# Reading an antibody interface: a winged helix-turn-helix target

Target sequence: MKQLVLDNVAHRVWLGAEEILLTPREFAVLSYLIRYTGRLVTDTELLSVIWGSDDVIGDAALRTVIKRLRRKLGDDPKHPRYITTVWGHGYRFERQIE

Starting antibody Fv: VH: QVQLKESGPGLVAPSQSLSITCTVSGFSLTSNEINWVRQPPEKGLEWLGMIFPMGDTDYNSALKSRLSITKDNSKSQVFLKMNSLQTDDTARYYCAMSTLEIDFQYWGQGTLVTVSA VL: NIMMTQSPSSLAVSAGEKVTMSCKSSQSVSNQYLISDYLAWYQQKPGQSPKLLIYWASTRASGVPDRFTGSGSGTDFTLTINSVQTEDLAVYYCHQSYSGHTFGGGTKLEIK

Backbone model:
Amino acid sequence: MKQLVLDNVAHRVWLGAEEILLTPREFAVLSYLIRYTGRLVTDTELLSVIWGSDDVIGDAALRTVIKRLRRKLGDDPKHPRYITTVWGHGYRFERQIE
Amino acid sequence: QVQLKESGPGLVAPSQSLSITCTVSGFSLTSNEINWVRQPPEKGLEWLGMIFPMGDTDYNSALKSRLSITKDNSKSQVFLKMNSLQTDDTARYYCAMSTLEIDFQYWGQGTLVTVSA
Amino acid sequence: NIMMTQSPSSLAVSAGEKVTMSCKSSQSVSNQYLISDYLAWYQQKPGQSPKLLIYWASTRASGVPDRFTGSGSGTDFTLTINSVQTEDLAVYYCHQSYSGHTFGGGTKLEIK
């Protein structure tokens, strides 16, 4: 099973031996979710922390970032390994057991 | 310029409640976390709890039943309330701000609270 | 709760000497997804608030001189001061932020 590893100093991400290339915004969202693994992080919180407080079209931007992250991580939204959508509220980064 | 300043009562009688205000500037409470830490005289640091940008909280489990952290984003103020004070609650109380990647990056000067009859 | 143990509790050295101090956690303070550990070091000079020196075990905060070096991983961490200066007189605290927040008891550094 491939291991997801973030190098938070270098802003680099690995899935097993493969480096996953993220934009700065994608890295920021992923890093924040991982910081609070297991906690529900609302859309509003992510937008405020990552985009700032006055982005009125940020929901679409956040959904695009999450979609790109899932694709790059090989994460299936129907069977998420990493990022779970909590419908109507936000996202949770999952702890891997084992 | 990021700044935090604590304001509290100074002297409190045992069994009373403590209220401390952290007034912040140079950043938004909607984008940043605020933590409360205390330090008894000549002793080490103890984390009390925190408030997230959206208002949810997390507390030191040993103190949780006595603590309440709230905020007013529009006034740039975070509030610490602690009930049932005893003399061993005498400490300097700090608020500290975590940025996106860095915990406790900025600290206030702290305010001394003495619990004495 | 994760306990943090620092040693020694105090030490005294001459200016220019190398100093090391230890911080041990009762359990790992690493996130399963991160290379870096949730371990920080703070300097508290007499009468002052704590000041962040090191975060993620080994990353210096902005403006911190390169004589301060953090190292270690898992449960064992070290702060090293290469060539101590007189202004380094302080208590040094380690801090974990993996699960809640816990500080070590501190190491008091005195300059002879």

The target was a winged helix-turn-helix transcriptional regulator from an unclassified Chloroflexota bacterium, possibly just one domain of it. Antibody residues carry H: or L: for the heavy or light chain and are numbered sequentially along each. Residues without a prefix belong to the target.

The site spanned the strand around L4 to D7, the helices bearing Y32 to R35 and T44 to I50, and residues near the C-terminus. CDR-L1 lay along the strand, while the heavy chain faced the helices.

Every structure and binding outcome here was computed, with nothing measured in the laboratory. Each variant was compared with the parent sequence, meaning the best design up to that point.

## 1. H:F52P and L:L34D

This variant combined F to P at heavy position 52 with L to D at light position 34. H:F52 had packed against Y36 and R39, and L:L34 against L6 and I34. With both changes, the binder was predicted to grip the target worse.

H:P52 made no steady contact, and three heavy-chain hydrogen bonds disappeared. L:D34 kept L6 and hydrogen-bonded to N8, but lost I34. Either loss of packing could have been responsible.

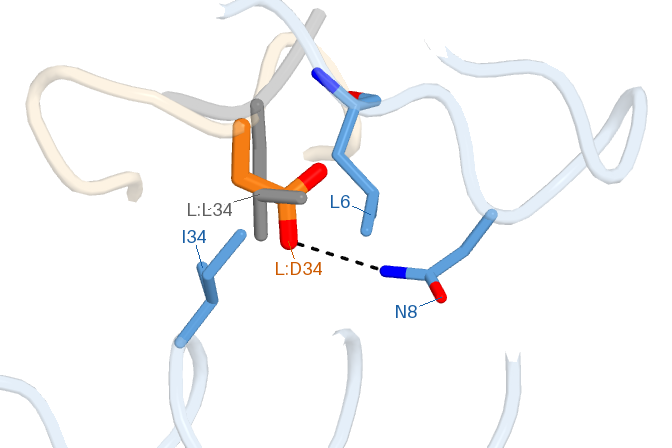
L:L34D beside target L6, N8 and I34, with the old side chain gray, the new one orange and target residues blue. Throughout, dashed lines are the polar contacts of just the one model drawn; the text counts only contacts that most of the models share.

## 2. L:Q32R

The change was Q to R at light position 32, where glutamine had packed on Q96 and hydrogen-bonded to its backbone. As a result, predicted affinity held, and the parent sequence stayed.

Arginine kept the packing without the bond, suggesting that this bond mattered little.

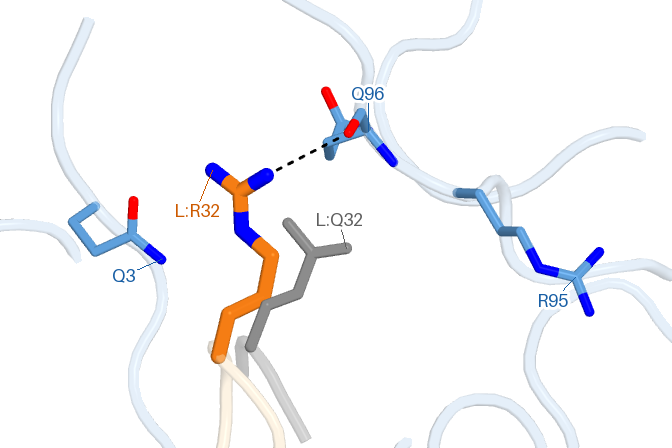
L:Q32R near target Q3, R95 and Q96.

## 3. L:Y38F

Here Y became F at light position 38, a CDR-L1 residue resting against R35. Modelled binding went up, and this variant became the parent sequence.

Phenylalanine packed on R35 just as tyrosine had, so the contacts did not explain the gain. Possibly it avoided burying a hydroxyl that had no partner.

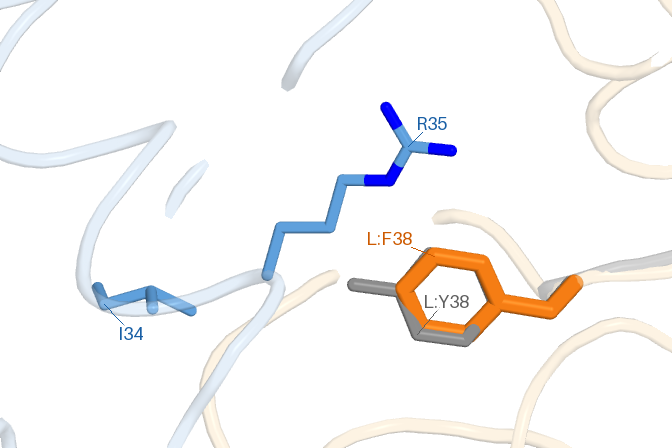
L:Y38F beside target I34 and R35.

## 4. L:L34I and L:S99D

L to I at light position 34 came with S to D at light position 99. The leucine had touched L6 and I34, while the CDR-L3 serine had no steady contact. With this pair, the predicted grip was about the same, and neither change was kept.

L:I34 packed on N8 and I34, and L:D99 made no steady contact either. One hydrophobic side chain apparently stood in for another.

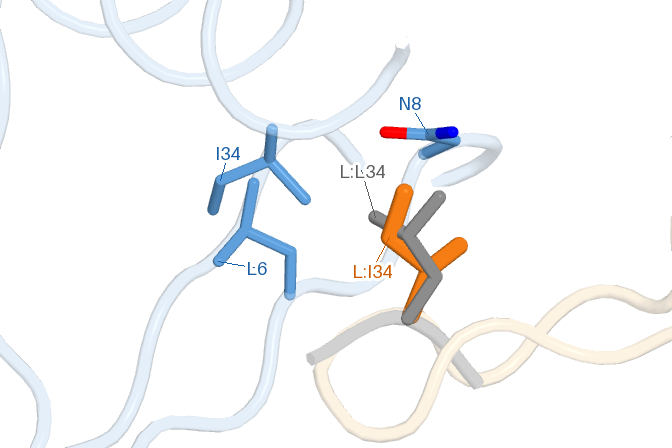
L:L34I among target L6, N8 and I34.

## 5. H:P53G

The change was P to G at heavy position 53 in CDR-H2, where proline had packed against V49. As a result, computed affinity decreased.

Glycine only grazed S48. Removing the ring gave up a hydrophobic contact and probably loosened the loop, since proline restricts the backbone and glycine frees it.

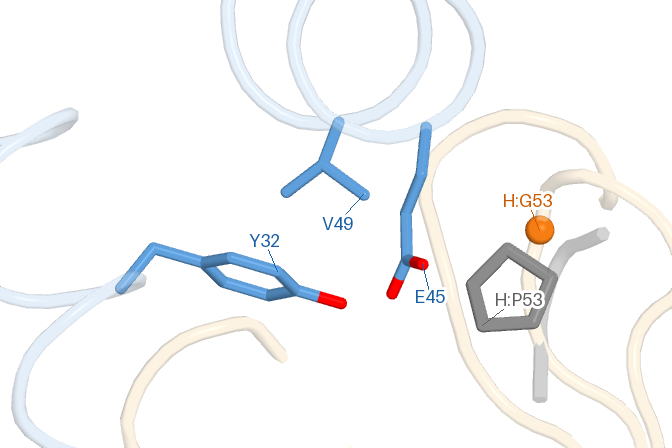
H:P53G near target Y32, E45 and V49.

## 6. H:T30D

T became D at heavy position 30 in CDR-H1, whose backbone had hydrogen-bonded to S48. Predicted binding stayed put, as did the parent sequence.

Aspartate merely brushed S48, while H:P53 gained contact with E45. The lost bond was apparently minor or compensated.

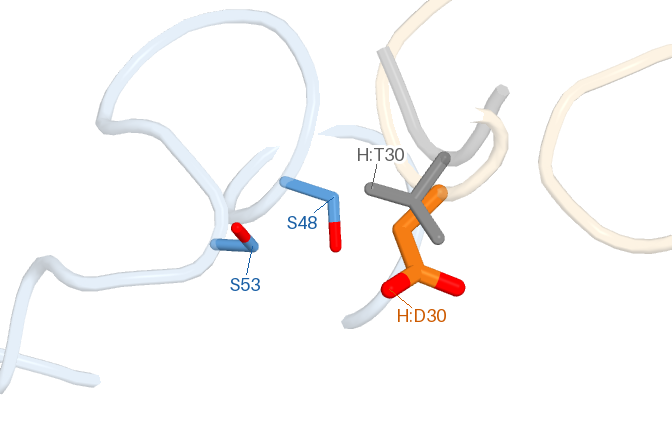
H:T30D near target S48 and S53.

## 7. H:T30R and L:N31S

This variant paired T to R at heavy position 30 with N to S at light position 31. H:T30 had its backbone bond to S48, and L:N31 had hydrogen-bonded to T37 and the backbone of I34. With these changes, the binder was predicted to grip better, and both entered the parent sequence.

H:R30 kept the backbone bond. L:S31 made only glancing contact with I34, and neighbouring L:Q32 traded packing on Q96 for a backbone bond to Q3. The smaller serine may have let CDR-L1 settle differently, but neither change was tested alone.

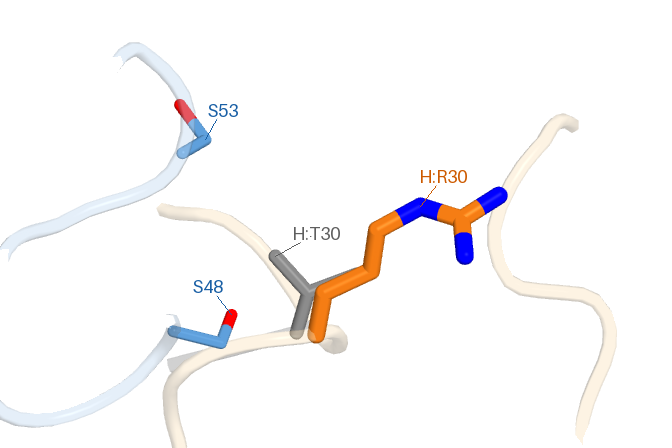
H:T30R near target S48 and S53.

## 8. H:R30E

R to E at heavy position 30 reversed the charge of a residue that met S48 through its backbone. Predicted affinity held, and arginine stayed.

Glutamate made the same bond. Side-chain charge seemed unimportant here, which hinted, without proving it, that L:S31 lay behind the previous gain.

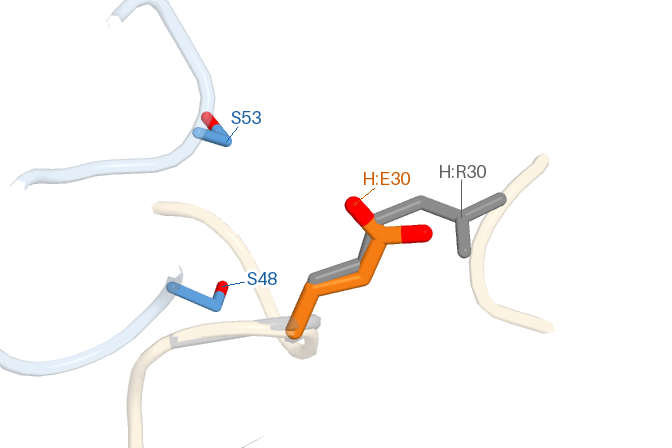
H:R30E near target S48 and S53.

## 9. L:Y33R

The change was Y to R at light position 33. Tyrosine had packed against L4, I34, F93 and Q96, with a backbone-to-backbone hydrogen bond to L6. Modelled binding went down sharply.

Arginine kept the L6 bond, touched I34 and Q96, and hydrogen-bonded to the backbone of L4. However, it lost the packing on L4 and F93. A charged, flexible side chain was probably a poor substitute for a ring in this largely hydrophobic pocket.

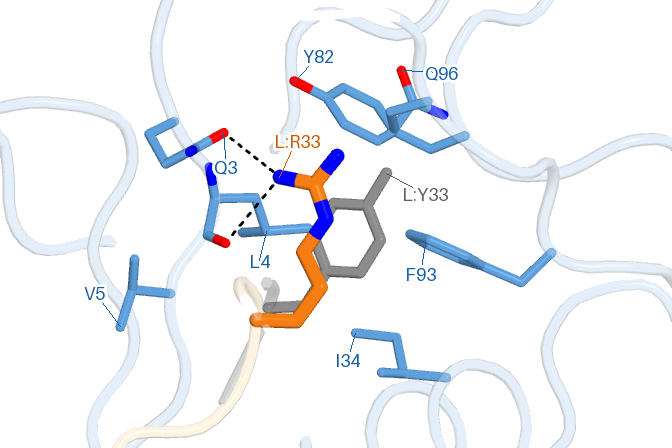
L:Y33R among target Q3, L4, V5, I34, Y82, F93 and Q96.

## 10. L:Y33S

Next, Y became S at light position 33, replacing the same ring between L4, I34, F93 and Q96. With serine, the predicted grip was far worse.

Serine also bonded to the backbones of L4 and L6, but packed only on I34. Because it was uncharged, the likely shared problem was lost hydrophobic packing, which an extra hydrogen bond did not repay.

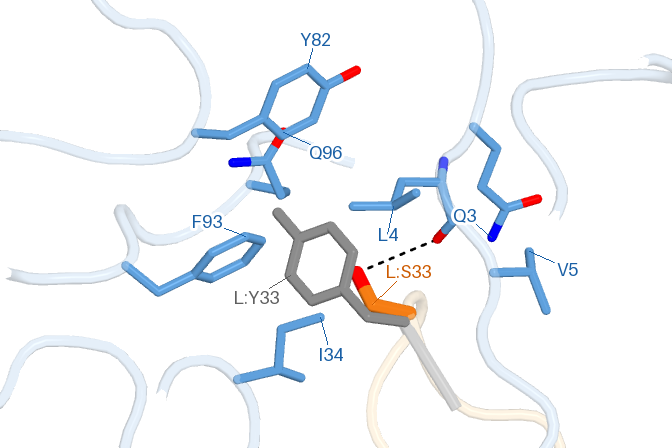
L:Y33S among target Q3, L4, V5, I34, Y82, F93 and Q96.

## 11. H:D103G

The change was D to G at heavy position 103 in CDR-H3, where aspartate had formed a salt bridge with R35. As a result, expected affinity decreased.

Glycine made no steady contact. H:L100 also lost I50, and H:E101 lost its bond to H11, so the cost may have reflected a disturbed loop as well as the missing charge.

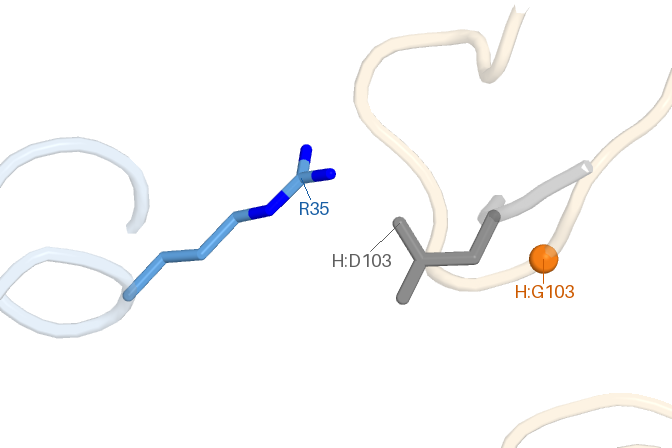
H:D103G beside target R35.

## 12. L:L34Q

L became Q at light position 34, where leucine had packed on L6 and I34. Predicted binding went down.

Glutamine left both for N8, packing against it and forming a hydrogen bond. As with the earlier aspartate, a polar partner did not seem to replace hydrophobic contact with I34.

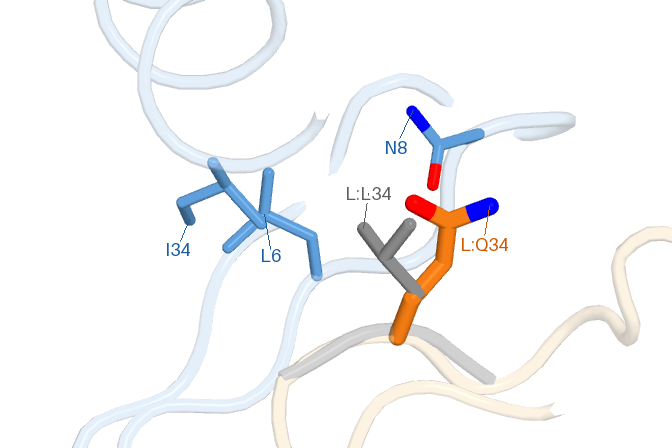
L:L34Q among target L6, N8 and I34.

## 13. H:L100Y

The change was L to Y at heavy position 100, a CDR-H3 residue that had packed on Y32 and I50. With tyrosine, the binder was predicted to grip better, and the variant became the parent sequence.

The ring kept both partners and reached S31, R35, Y36 and V49. This broader packing probably outweighed the accompanying loss of the H:E101 bond to H11 and the H:D103 salt bridge. That bridge was therefore not indispensable.

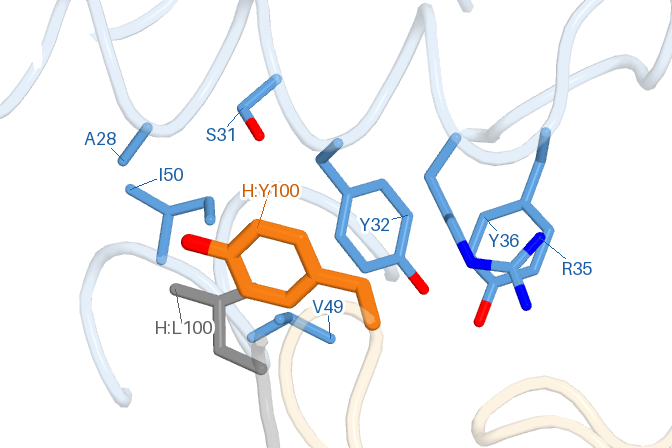
H:L100Y among target A28, S31, Y32, R35, Y36, V49 and I50.

## 14. L:L34I

L to I at light position 34, the residue against L6 and I34, was now made alone. Computed affinity held, and leucine was retained.

Isoleucine kept I34, while neighbouring L:I35 picked up packing on L6. The hydrophobic patch stayed covered, which probably explained the tolerance.

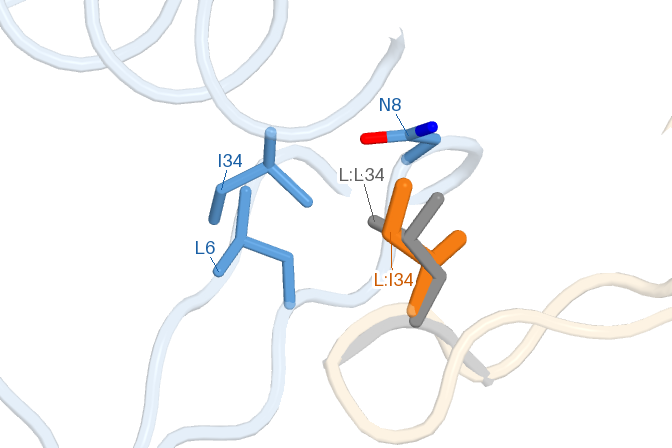
L:L34I among target L6, N8 and I34.

## 15. H:D56Q and L:F38Y

D to Q at heavy position 56 came with F back to Y at light position 38. H:D56 had formed a salt bridge with R39 while lying near the like-charged E45, and L:F38 had packed on R35. Modelled binding stayed put, and neither change was carried forward.

H:Q56 packed on R39 and hydrogen-bonded to it, and L:Y38 still met R35. Relief of the repulsion may have offset the lost bridge and the restored hydroxyl, but these effects could not be separated.

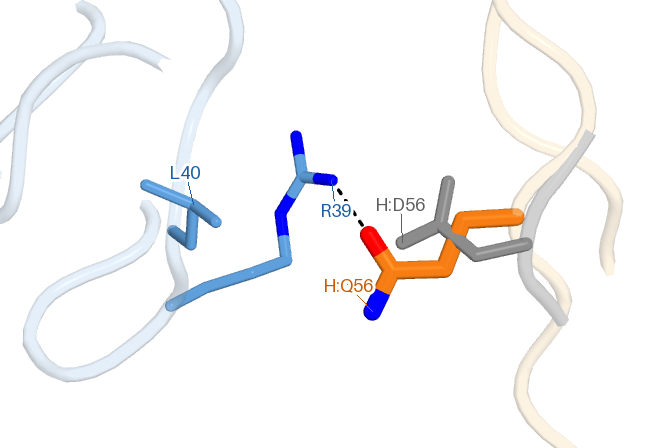
H:D56Q near target R39 and L40.

## 16. H:D56Y and L:Y33L

This variant joined D to Y at heavy position 56 with Y to L at light position 33. The aspartate had paired with R39, and the tyrosine had filled the pocket of L4, I34, F93 and Q96. With both changes, the predicted grip was worse.

H:Y56 only skimmed R39, T42 and E45. L:L33 kept all four packing partners but lost a hydrogen bond to the Q96 backbone. The drop was milder than with arginine or serine at this position, consistent with a need for hydrophobic bulk, though either change could have caused it.

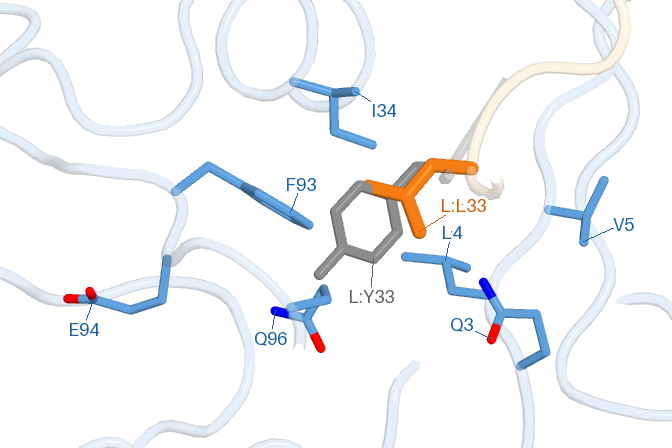
L:Y33L among target Q3, L4, V5, I34, F93, E94 and Q96.

## The resulting design

The best design was variant 13, carrying H:T30R, H:L100Y, L:N31S and L:Y38F. It was predicted to bind far better than the starting antibody, with a confidently modelled interface.

Final sequence: VH: QVQLKESGPGLVAPSQSLSITCTVSGFSLRSNEINWVRQPPEKGLEWLGMIFPMGDTDYNSALKSRLSITKDNSKSQVFLKMNSLQTDDTARYYCAMSTYEIDFQYWGQGTLVTVSA VL: NIMMTQSPSSLAVSAGEKVTMSCKSSQSVSSQYLISDFLAWYQQKPGQSPKLLIYWASTRASGVPDRFTGSGSGTDFTLTINSVQTEDLAVYYCHQSYSGHTFGGGTKLEIK

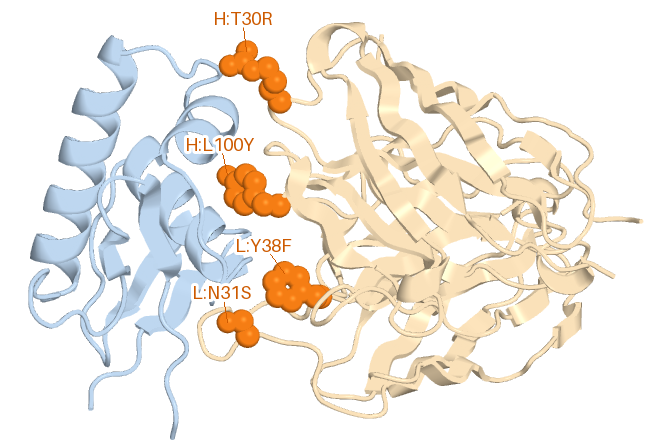
The final complex, with the target pale blue, the binder pale orange and side chains that differ from the start shown as orange spheres.

## What this target wants

The predictions favored hydrophobic packing in two regions. Along the strand, they favored tyrosine at L:33 against L4, I34 and F93, with leucine or isoleucine at L:34 covering I34. On the helices, they favored tyrosine at H:100 and proline at H:53 against V49. Phenylalanine was preferred to tyrosine at L:38, beside R35, when compared alone.

H:30 and L:32 tolerated the charge changes tried. The support for serine at L:31, and for keeping H:F52 and a polar partner for R39 at H:56, came only from paired changes.

The predictions argued against arginine or serine at L:33, polar residues at L:34, and glycine at H:53 or H:103. Above all, they disfavored giving up hydrophobic packing to gain a hydrogen bond.